# Varying a minibinder against an Aerococcus urinaeequi TIM barrel protein

The target is a TIM barrel protein from Aerococcus urinaeequi, possibly a single domain of it. The site spans its N-terminal strand, a neighboring helix, and nearby strands and loops. A 94-residue minibinder meets this surface with a helix, a strand and a loop.

Target sequence: MIGSCSVTFRDDSVDYIIDLAKEAGIQAIEWSSDNHLPKNDIAQAENVAQLMQEAGLTTSSYGTYYKLGSFDDFEPFIQIAQIVDASIIRVWAGEEGSADVDGEYREDIIEDANRIGKMASEANLSIALEYHMDTLTDTPASAQQLTQEITAPNAYL

Starting binder sequence: MSKEERQERRDRLVKRLAKILEVPEIKEIYEKLRIRGKFISLFEKDDPNEPARGYVFLQPSPPPLMSPRRLPVNGALIILDIDKNLNYKILEVR

Modelled complex:
Amino acid sequence: MIGSCSVTFRDDSVDYIIDLAKEAGIQAIEWSSDNHLPKNDIAQAENVAQLMQEAGLTTSSYGTYYKLGSFDDFEPFIQIAQIVDASIIRVWAGEEGSADVDGEYREDIIEDANRIGKMASEANLSIALEYHMDTLTDTPASAQQLTQEITAPNAYL
Amino acid sequence: MSKEERQERRDRLVKRLAKILEVPEIKEIYEKLRIRGKFISLFEKDDPNEPARGYVFLQPSPPPLMSPRRLPVNGALIILDIDKNLNYKILEVR
């Protein structure tokens, strides 16, 4: 599968991105919650899904800004992923770098990861952790440790 | 951005993406890994005369969004620059 990320084309329409992908020989697109697939926008998700199906393209993943440790409602992200037929929802391992947090903060992130991992598993979805500064995945060592601490089998880097 | 500027950007992106798919060094690694996944992120600079940065993930599943430091999962990551004339320079292979 040859895929691309929609964040590369942040200011472009869904149609433009799909046409560009087809012309370049890209077969899959990751769509993002802060650009083209806002959570709770069912109509937009259905429009993207239809255009992707008509183009013969696959949604490789659904990139979100869900922050582990928030314990926020995760079901809206699952809904969007299901509509566009994405198998992976990407989330953030908190909002603080690994050197700047205590054990209680880290435990909250692990607990929330296991919670949403179970929800995603019930929908046949996987959770991917965004590797980024100012999160618990800000170093390779912290990211690998976090992956070992999370018990949900469908959560990974 | 004018209509003409949008079309020029699109043409540039298509050419760069298509070129990256044909890079011999990436094809060689891809064949050795015997995997099915190739995922490309391409980031242009504000100055169109600067090279764009490409991230090519060779792995079974899609990579995390915007993660230049992501560890490859049963695969490889190739980081490259590619200019507007389609000349490329491989910066790193992980």

All structures and binding outcomes here are computed rather than measured. Each trial is compared with the parent sequence, meaning the best design so far.

## Trial 1: R10E/L65F

The binder's helical Arg10 touches target Tyr16 and Leu20 and forms a salt bridge with Glu23, while its loop residue Leu65 rests against target Arg90. R10E/L65F renders the binder far less potent in predicted binding.

No reliable pose emerges. Placing a negative charge near target Glu23 may be responsible, but neither substitution is tested alone.

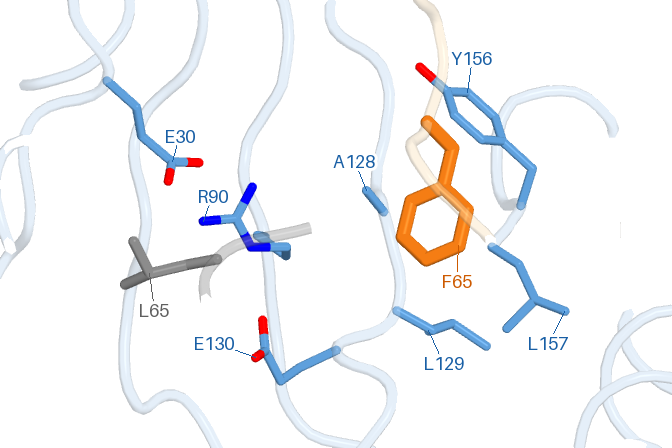
L65F overlaid on the parent's pose, with the old side chain gray, the new one orange, and target residues including Glu30 and Arg90 blue. Each close-up shows one of several predicted models, with close polar atoms joined by dashes; the description keeps to bonds found in a majority of the models.

## Trial 2: R36I

Arg36, on the binder's strand, shares a backbone hydrogen bond with target Met1. Were the binder to take on R36I, the expected result would be weaker binding.

The variant cannot be placed with confidence. Isoleucine could make the same backbone bond, so that contact does not explain the loss.

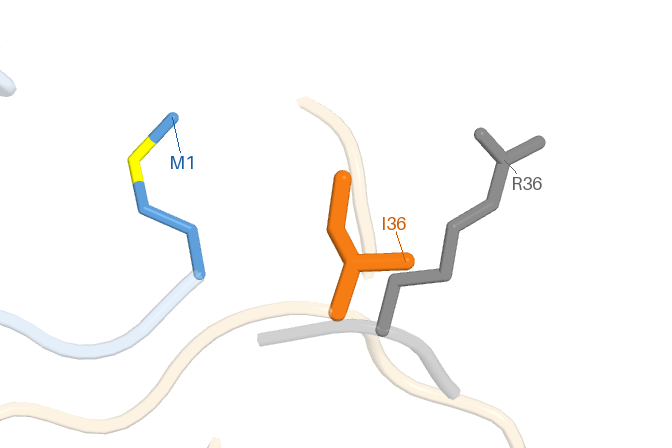
R36I beside target Met1.

## Trial 3: F39L/P62Y

The binder's strand residue Phe39 lies against target Met1 and Gly3, and its loop residue Pro62 against target Ser60 and Ile88. Carrying F39L/P62Y, the binder is predicted to bind worse than the parent sequence.

The pose shifts, with Leu39 meeting target Ser4 and Glu30 and Tyr62 finding no stable partner. Either change could disturb the fit.

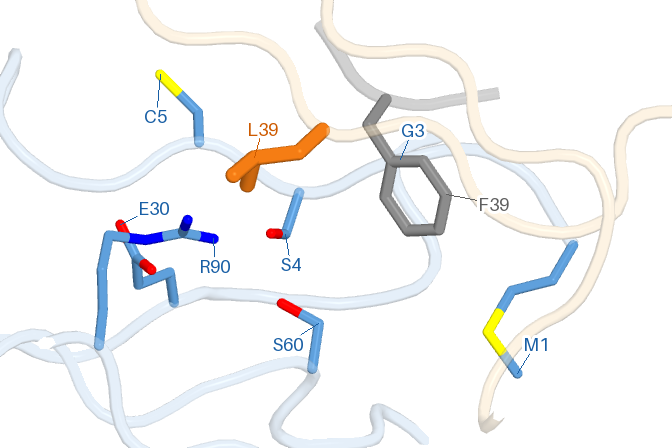
F39L with target Met1, Gly3, Ser4 and Glu30.

## Trial 4: R70T

Arg70, in the binder's loop, hydrogen-bonds to the backbone of target Leu157. With R70T, predicted binding goes up, and the substitution is carried forward.

Thr70 makes no lasting contact, but binder Met66 now reaches target Cys5, and binder Leu71 reaches target Tyr131. A shorter side chain may let the loop settle better.

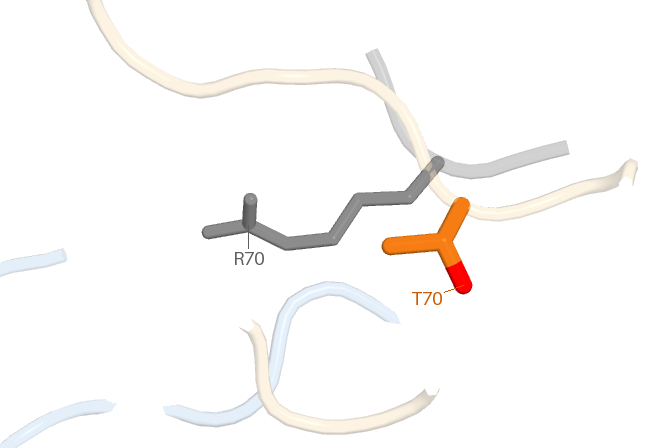
R70T, with the earlier binder overlaid on the new pose and no target residue near enough to draw.

## Trial 5: R10V

Binder Arg10 lies against target Tyr16, hydrogen-bonds to it through the backbone, and pairs with target Glu23. R10V is predicted to render the binder far less potent at binding.

No dependable pose results. Valine has neither arginine's reach nor its charge, and this acidic stretch of the target probably calls for both.

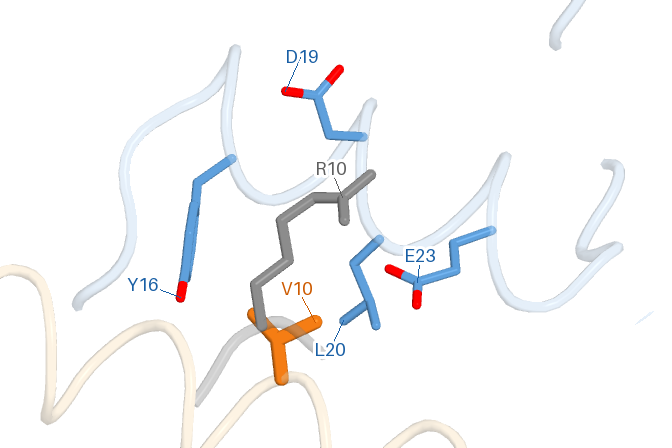
R10V with target Tyr16, Asp19, Leu20 and Glu23.

## Trial 6: L13F

Leu13, on the binder's helix, nestles against target Phe9 and Leu20. Were the binder to adopt L13F, modelled binding would weaken.

Phe13 additionally reaches target Ala24 and Ile26, but binder Arg9 loses its hydrogen bond to target Tyr16, and binder Asp11 nears the like-charged target Glu23. The larger ring may nudge the helix out of place.

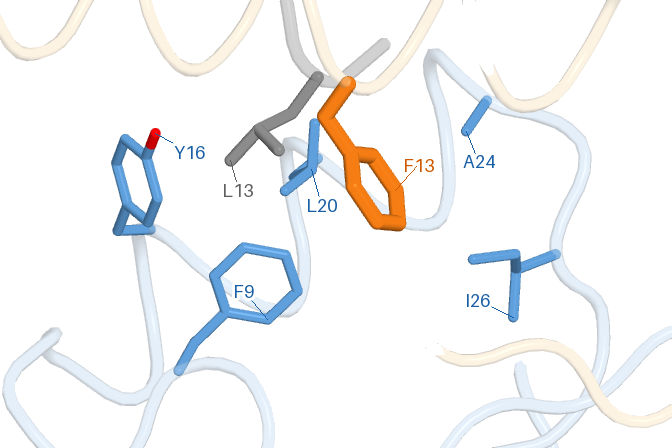
L13F among target Phe9, Leu20, Ala24 and Ile26.

## Trial 7: P63Y/L65S

In the binder's loop, Pro63 grazes target Glu30 and Arg90, while Leu65 leans on target His132. Carrying P63Y/L65S, the binder is expected to bind better, and it becomes the parent sequence.

Tyr63 fits against target Ile88, Ala128 and Leu157 and hydrogen-bonds to the Leu157 backbone, while Ser65 only brushes target Tyr131. Tyrosine plausibly suits this hydrophobic patch with its polar edge, though this trial cannot divide the credit.

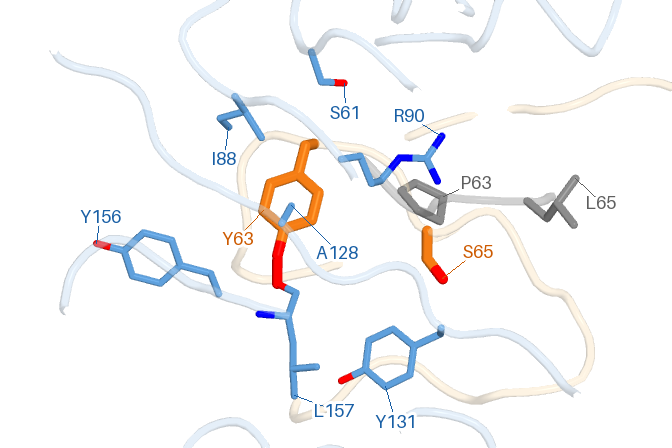
P63Y/L65S near target Ile88, Ala128, Tyr131 and Leu157, with the earlier binder overlaid on the new pose.

## Trial 8: L13V/T70S

Binder Leu13 touches target Phe9 and Leu20, and binder Thr70 now rests on target Tyr131. With L13V/T70S, computed binding goes down.

Val13 keeps leucine's partners, but Ser70 has no consistent contact. The pose shifts, separating binder Arg9 from its bond with target Tyr16 and binder Tyr63 from target Ile88. That rearrangement may be the cost, whichever substitution drives it.

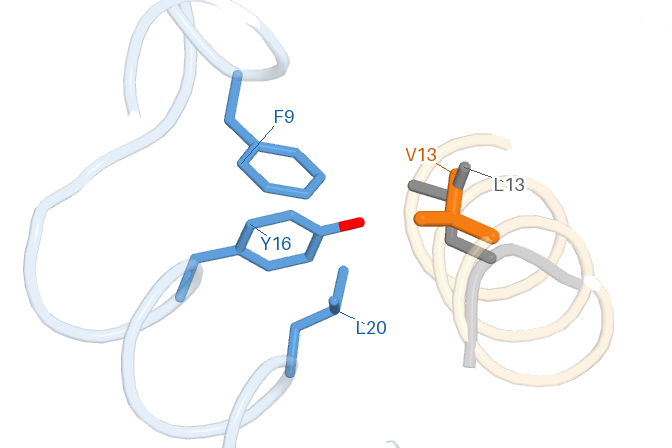
L13V with target Phe9, Tyr16 and Leu20.

## Trial 9: R69D

The binder's loop residue Arg69 sits against target Met133. R69D renders the binder more potent in predicted binding and is kept.

Asp69 still touches Met133. Nearby, binder Pro64 meets target Arg90, and binder Ser65 gains a backbone hydrogen bond with target Tyr131, suggesting that the benefit comes through loop shape.

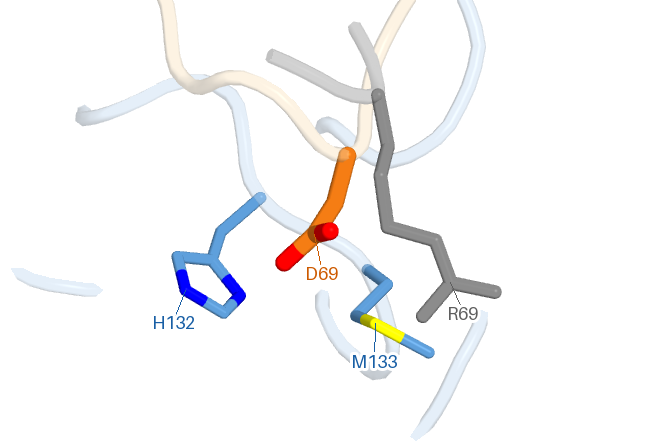
R69D beside target His132 and Met133.

## Trial 10: L71M/V73P

Further along the binder's loop, Leu71 now lacks a regular partner, and Val73 contacts target Tyr131. Were the binder to take on L71M/V73P, the predicted result would be improved binding. Both substitutions join the parent sequence.

The new residues only skim target Tyr131 and Pro140, but binder Thr70 gains a hydrogen bond to the backbone of target Met133. Proline may stiffen the loop usefully, though methionine could also contribute.

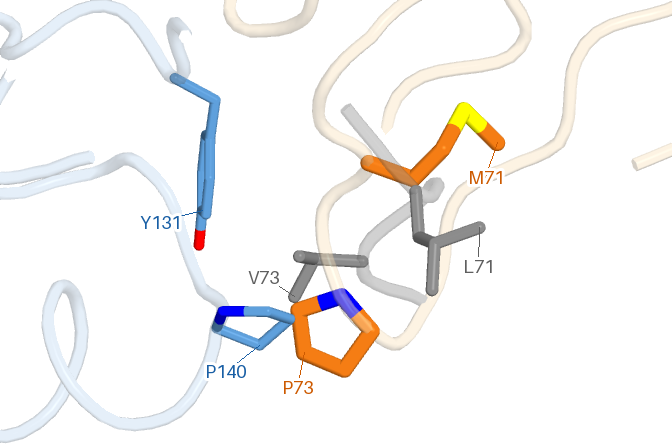
L71M/V73P with target Tyr131 and Pro140.

## Trial 11: R9H/S67H

The binder's helical Arg9 forms a salt bridge with target Asp12 and a hydrogen bond with Tyr16. Its loop residue Ser67 bonds to the backbone of target Tyr131. Carrying R9H/S67H, the binder is predicted to bind far worse.

Those bonds vanish: His9 merely grazes target Tyr16, and His67 lies against target His132. Binder Arg10 also loses its salt bridge to target Asp19. Disrupting helix and loop together may explain the large drop.

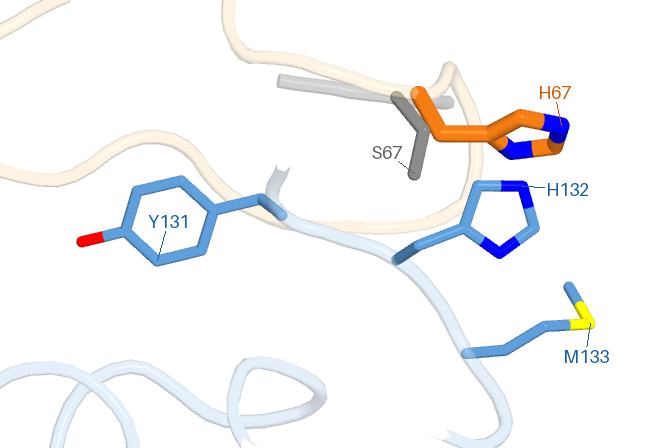
S67H near target Tyr131, His132 and Met133.

## Trial 12: R9N

Here binder Arg9, the partner of target Asp12 and Tyr16, changes alone. With R9N, modelled binding goes down.

Asn9 holds no stable contact, and binder Arg6 and Arg10 lose their backbone hydrogen bonds to target Tyr16. A long, positive side chain at position 9 appears to support its neighbors too.

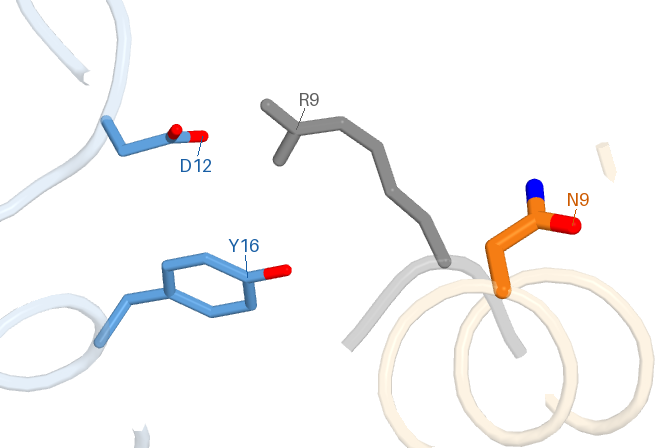
R9N with target Asp12 and Tyr16.

## Trial 13: A18I

Ala18, on the binder's helix, lightly touches target Ala24. A18I leaves predicted binding about the same and is not retained.

Ile18 sits more fully against Ala24, but binder Leu17 and Leu21 lose touch with target Ile26 and Gly25, respectively. Gains and losses seem to cancel.

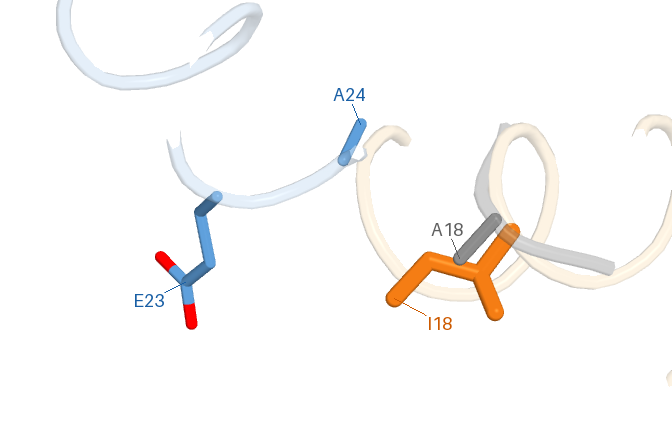
A18I beside target Glu23 and Ala24.

## Trial 14: R6Y/R10V

The binder's helical Arg6 and Arg10 both engage target Tyr16, and Arg10 pairs with target Asp19 and Glu23. Were the binder to adopt R6Y/R10V, a large loss of binding would be expected.

Tyr6 touches target Tyr16 and Val10 touches target Leu20 and Glu23, but the salt bridges disappear and the pose shifts. Given trial 5, losing Arg10 is probably enough to explain this.

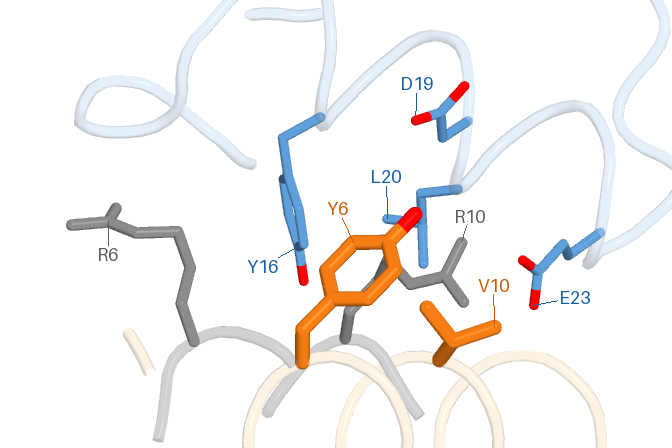
R6Y/R10V with target Tyr16, Asp19, Leu20 and Glu23.

## Trial 15: Y63A

Binder Tyr63 covers target Ile88, Ala128, Tyr156 and Leu157 and bonds to the Leu157 backbone. Carrying Y63A, the binder is computed to bind worse than the parent sequence.

Ala63 scarcely reaches the target, and binder Ser65 and Thr70 lose their hydrogen bonds to the target backbone. This single substitution suggests that tyrosine anchors the wider loop.

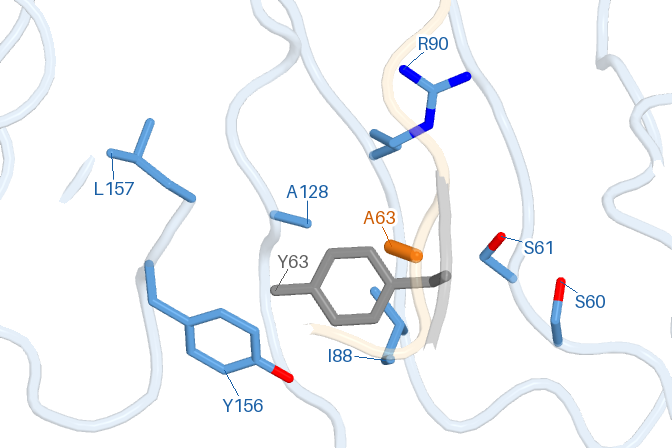
Y63A among target Ile88, Ala128, Tyr156 and Leu157.

## Trial 16: L13E/R36G

Binder Leu13 rests on target Leu20, and binder Arg36 pairs backbones with target Met1. With L13E/R36G, predicted binding falls sharply.

Gly36 keeps the backbone bond. Glu13 still touches target Leu20 and bonds to target Tyr16, but it sits near target Asp12, and binder Arg6 and Arg9 lose their bonds to Tyr16. Charge repulsion is a likely cause, though glycine may also loosen the strand.

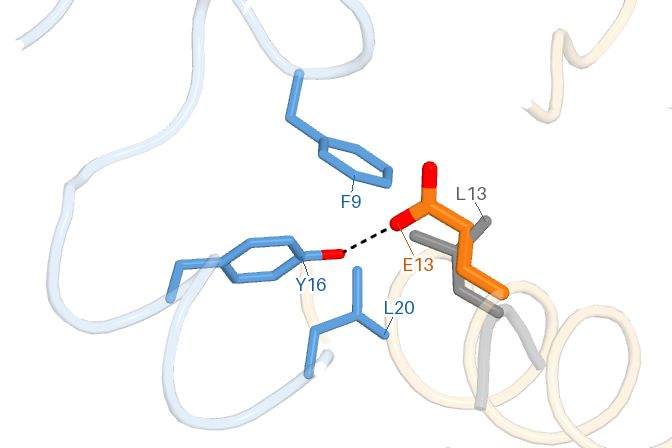
L13E with target Phe9, Tyr16 and Leu20.

## Trial 17: I40V/T70S

The binder's strand residue Ile40 bonds through its backbone to target Gly3 and Ser4. Binder Thr70 touches target Tyr131, His132 and Asp138 and bonds to the Met133 backbone. I40V/T70S renders the binder more potent in predicted binding, and both substitutions are kept.

Val40 preserves the strand bonds and adds contact with target Ile26. Ser70 now bonds to the backbones of target Thr137 and Asp138. T70S also featured in the unfavorable trial 8, so its companion substitution or the since-altered loop may make the difference.

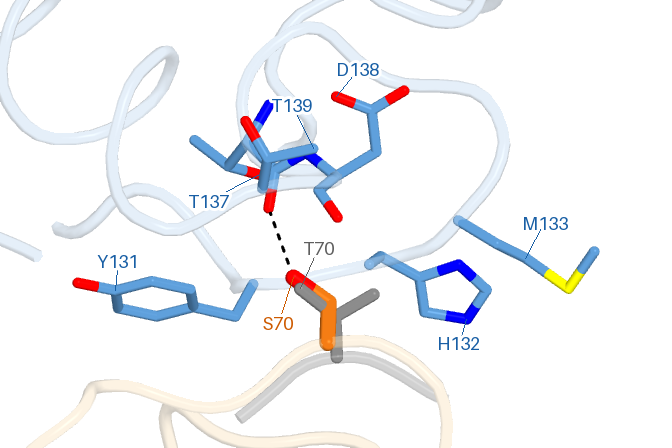
T70S with target Tyr131, His132, Met133, Thr137 and Asp138.

## The resulting design

The best design comes from trial 17 and differs from the start by I40V/P63Y/L65S/R69D/R70S/L71M/V73P. Its interface is confidently modelled, and its predicted binding is far better than that of the starting binder.

Final binder sequence: MSKEERQERRDRLVKRLAKILEVPEIKEIYEKLRIRGKFVSLFEKDDPNEPARGYVFLQPSPYPSMSPDSMPPNGALIILDIDKNLNYKILEVR

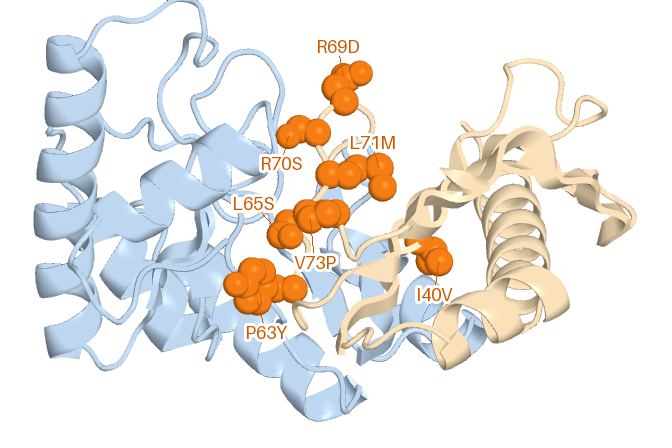
The final complex, with the target pale blue, the binder pale orange, and side chains that differ from the start as orange spheres.

## What this target wants from a binder

On the binder's helix, the predictions favor arginines at positions 9 and 10, facing target Tyr16 and the acidic residues around it. Position 13, against target Leu20, fares best as leucine. Its larger, smaller and acidic replacements all rank lower, although only phenylalanine is tested alone.

The binder's strand holds the target's N-terminal strand through backbone hydrogen bonds at positions 36, 38 and 40. The favored designs retain Arg36 and Phe39, and the best has valine at 40.

In the binder's loop, the predictions favor tyrosine at 63 against target Ile88, Ala128 and Leu157. They also favor small polar side chains at 65, 67, 69 and 70 along the target loop from Tyr131 to Asp138, though several are tested only in pairs.

The models argue against removing Arg9 or Arg10, placing negative charge near the target's acids, or shrinking Tyr63. They also show that extra local contact need not improve predicted binding when neighboring interactions are lost.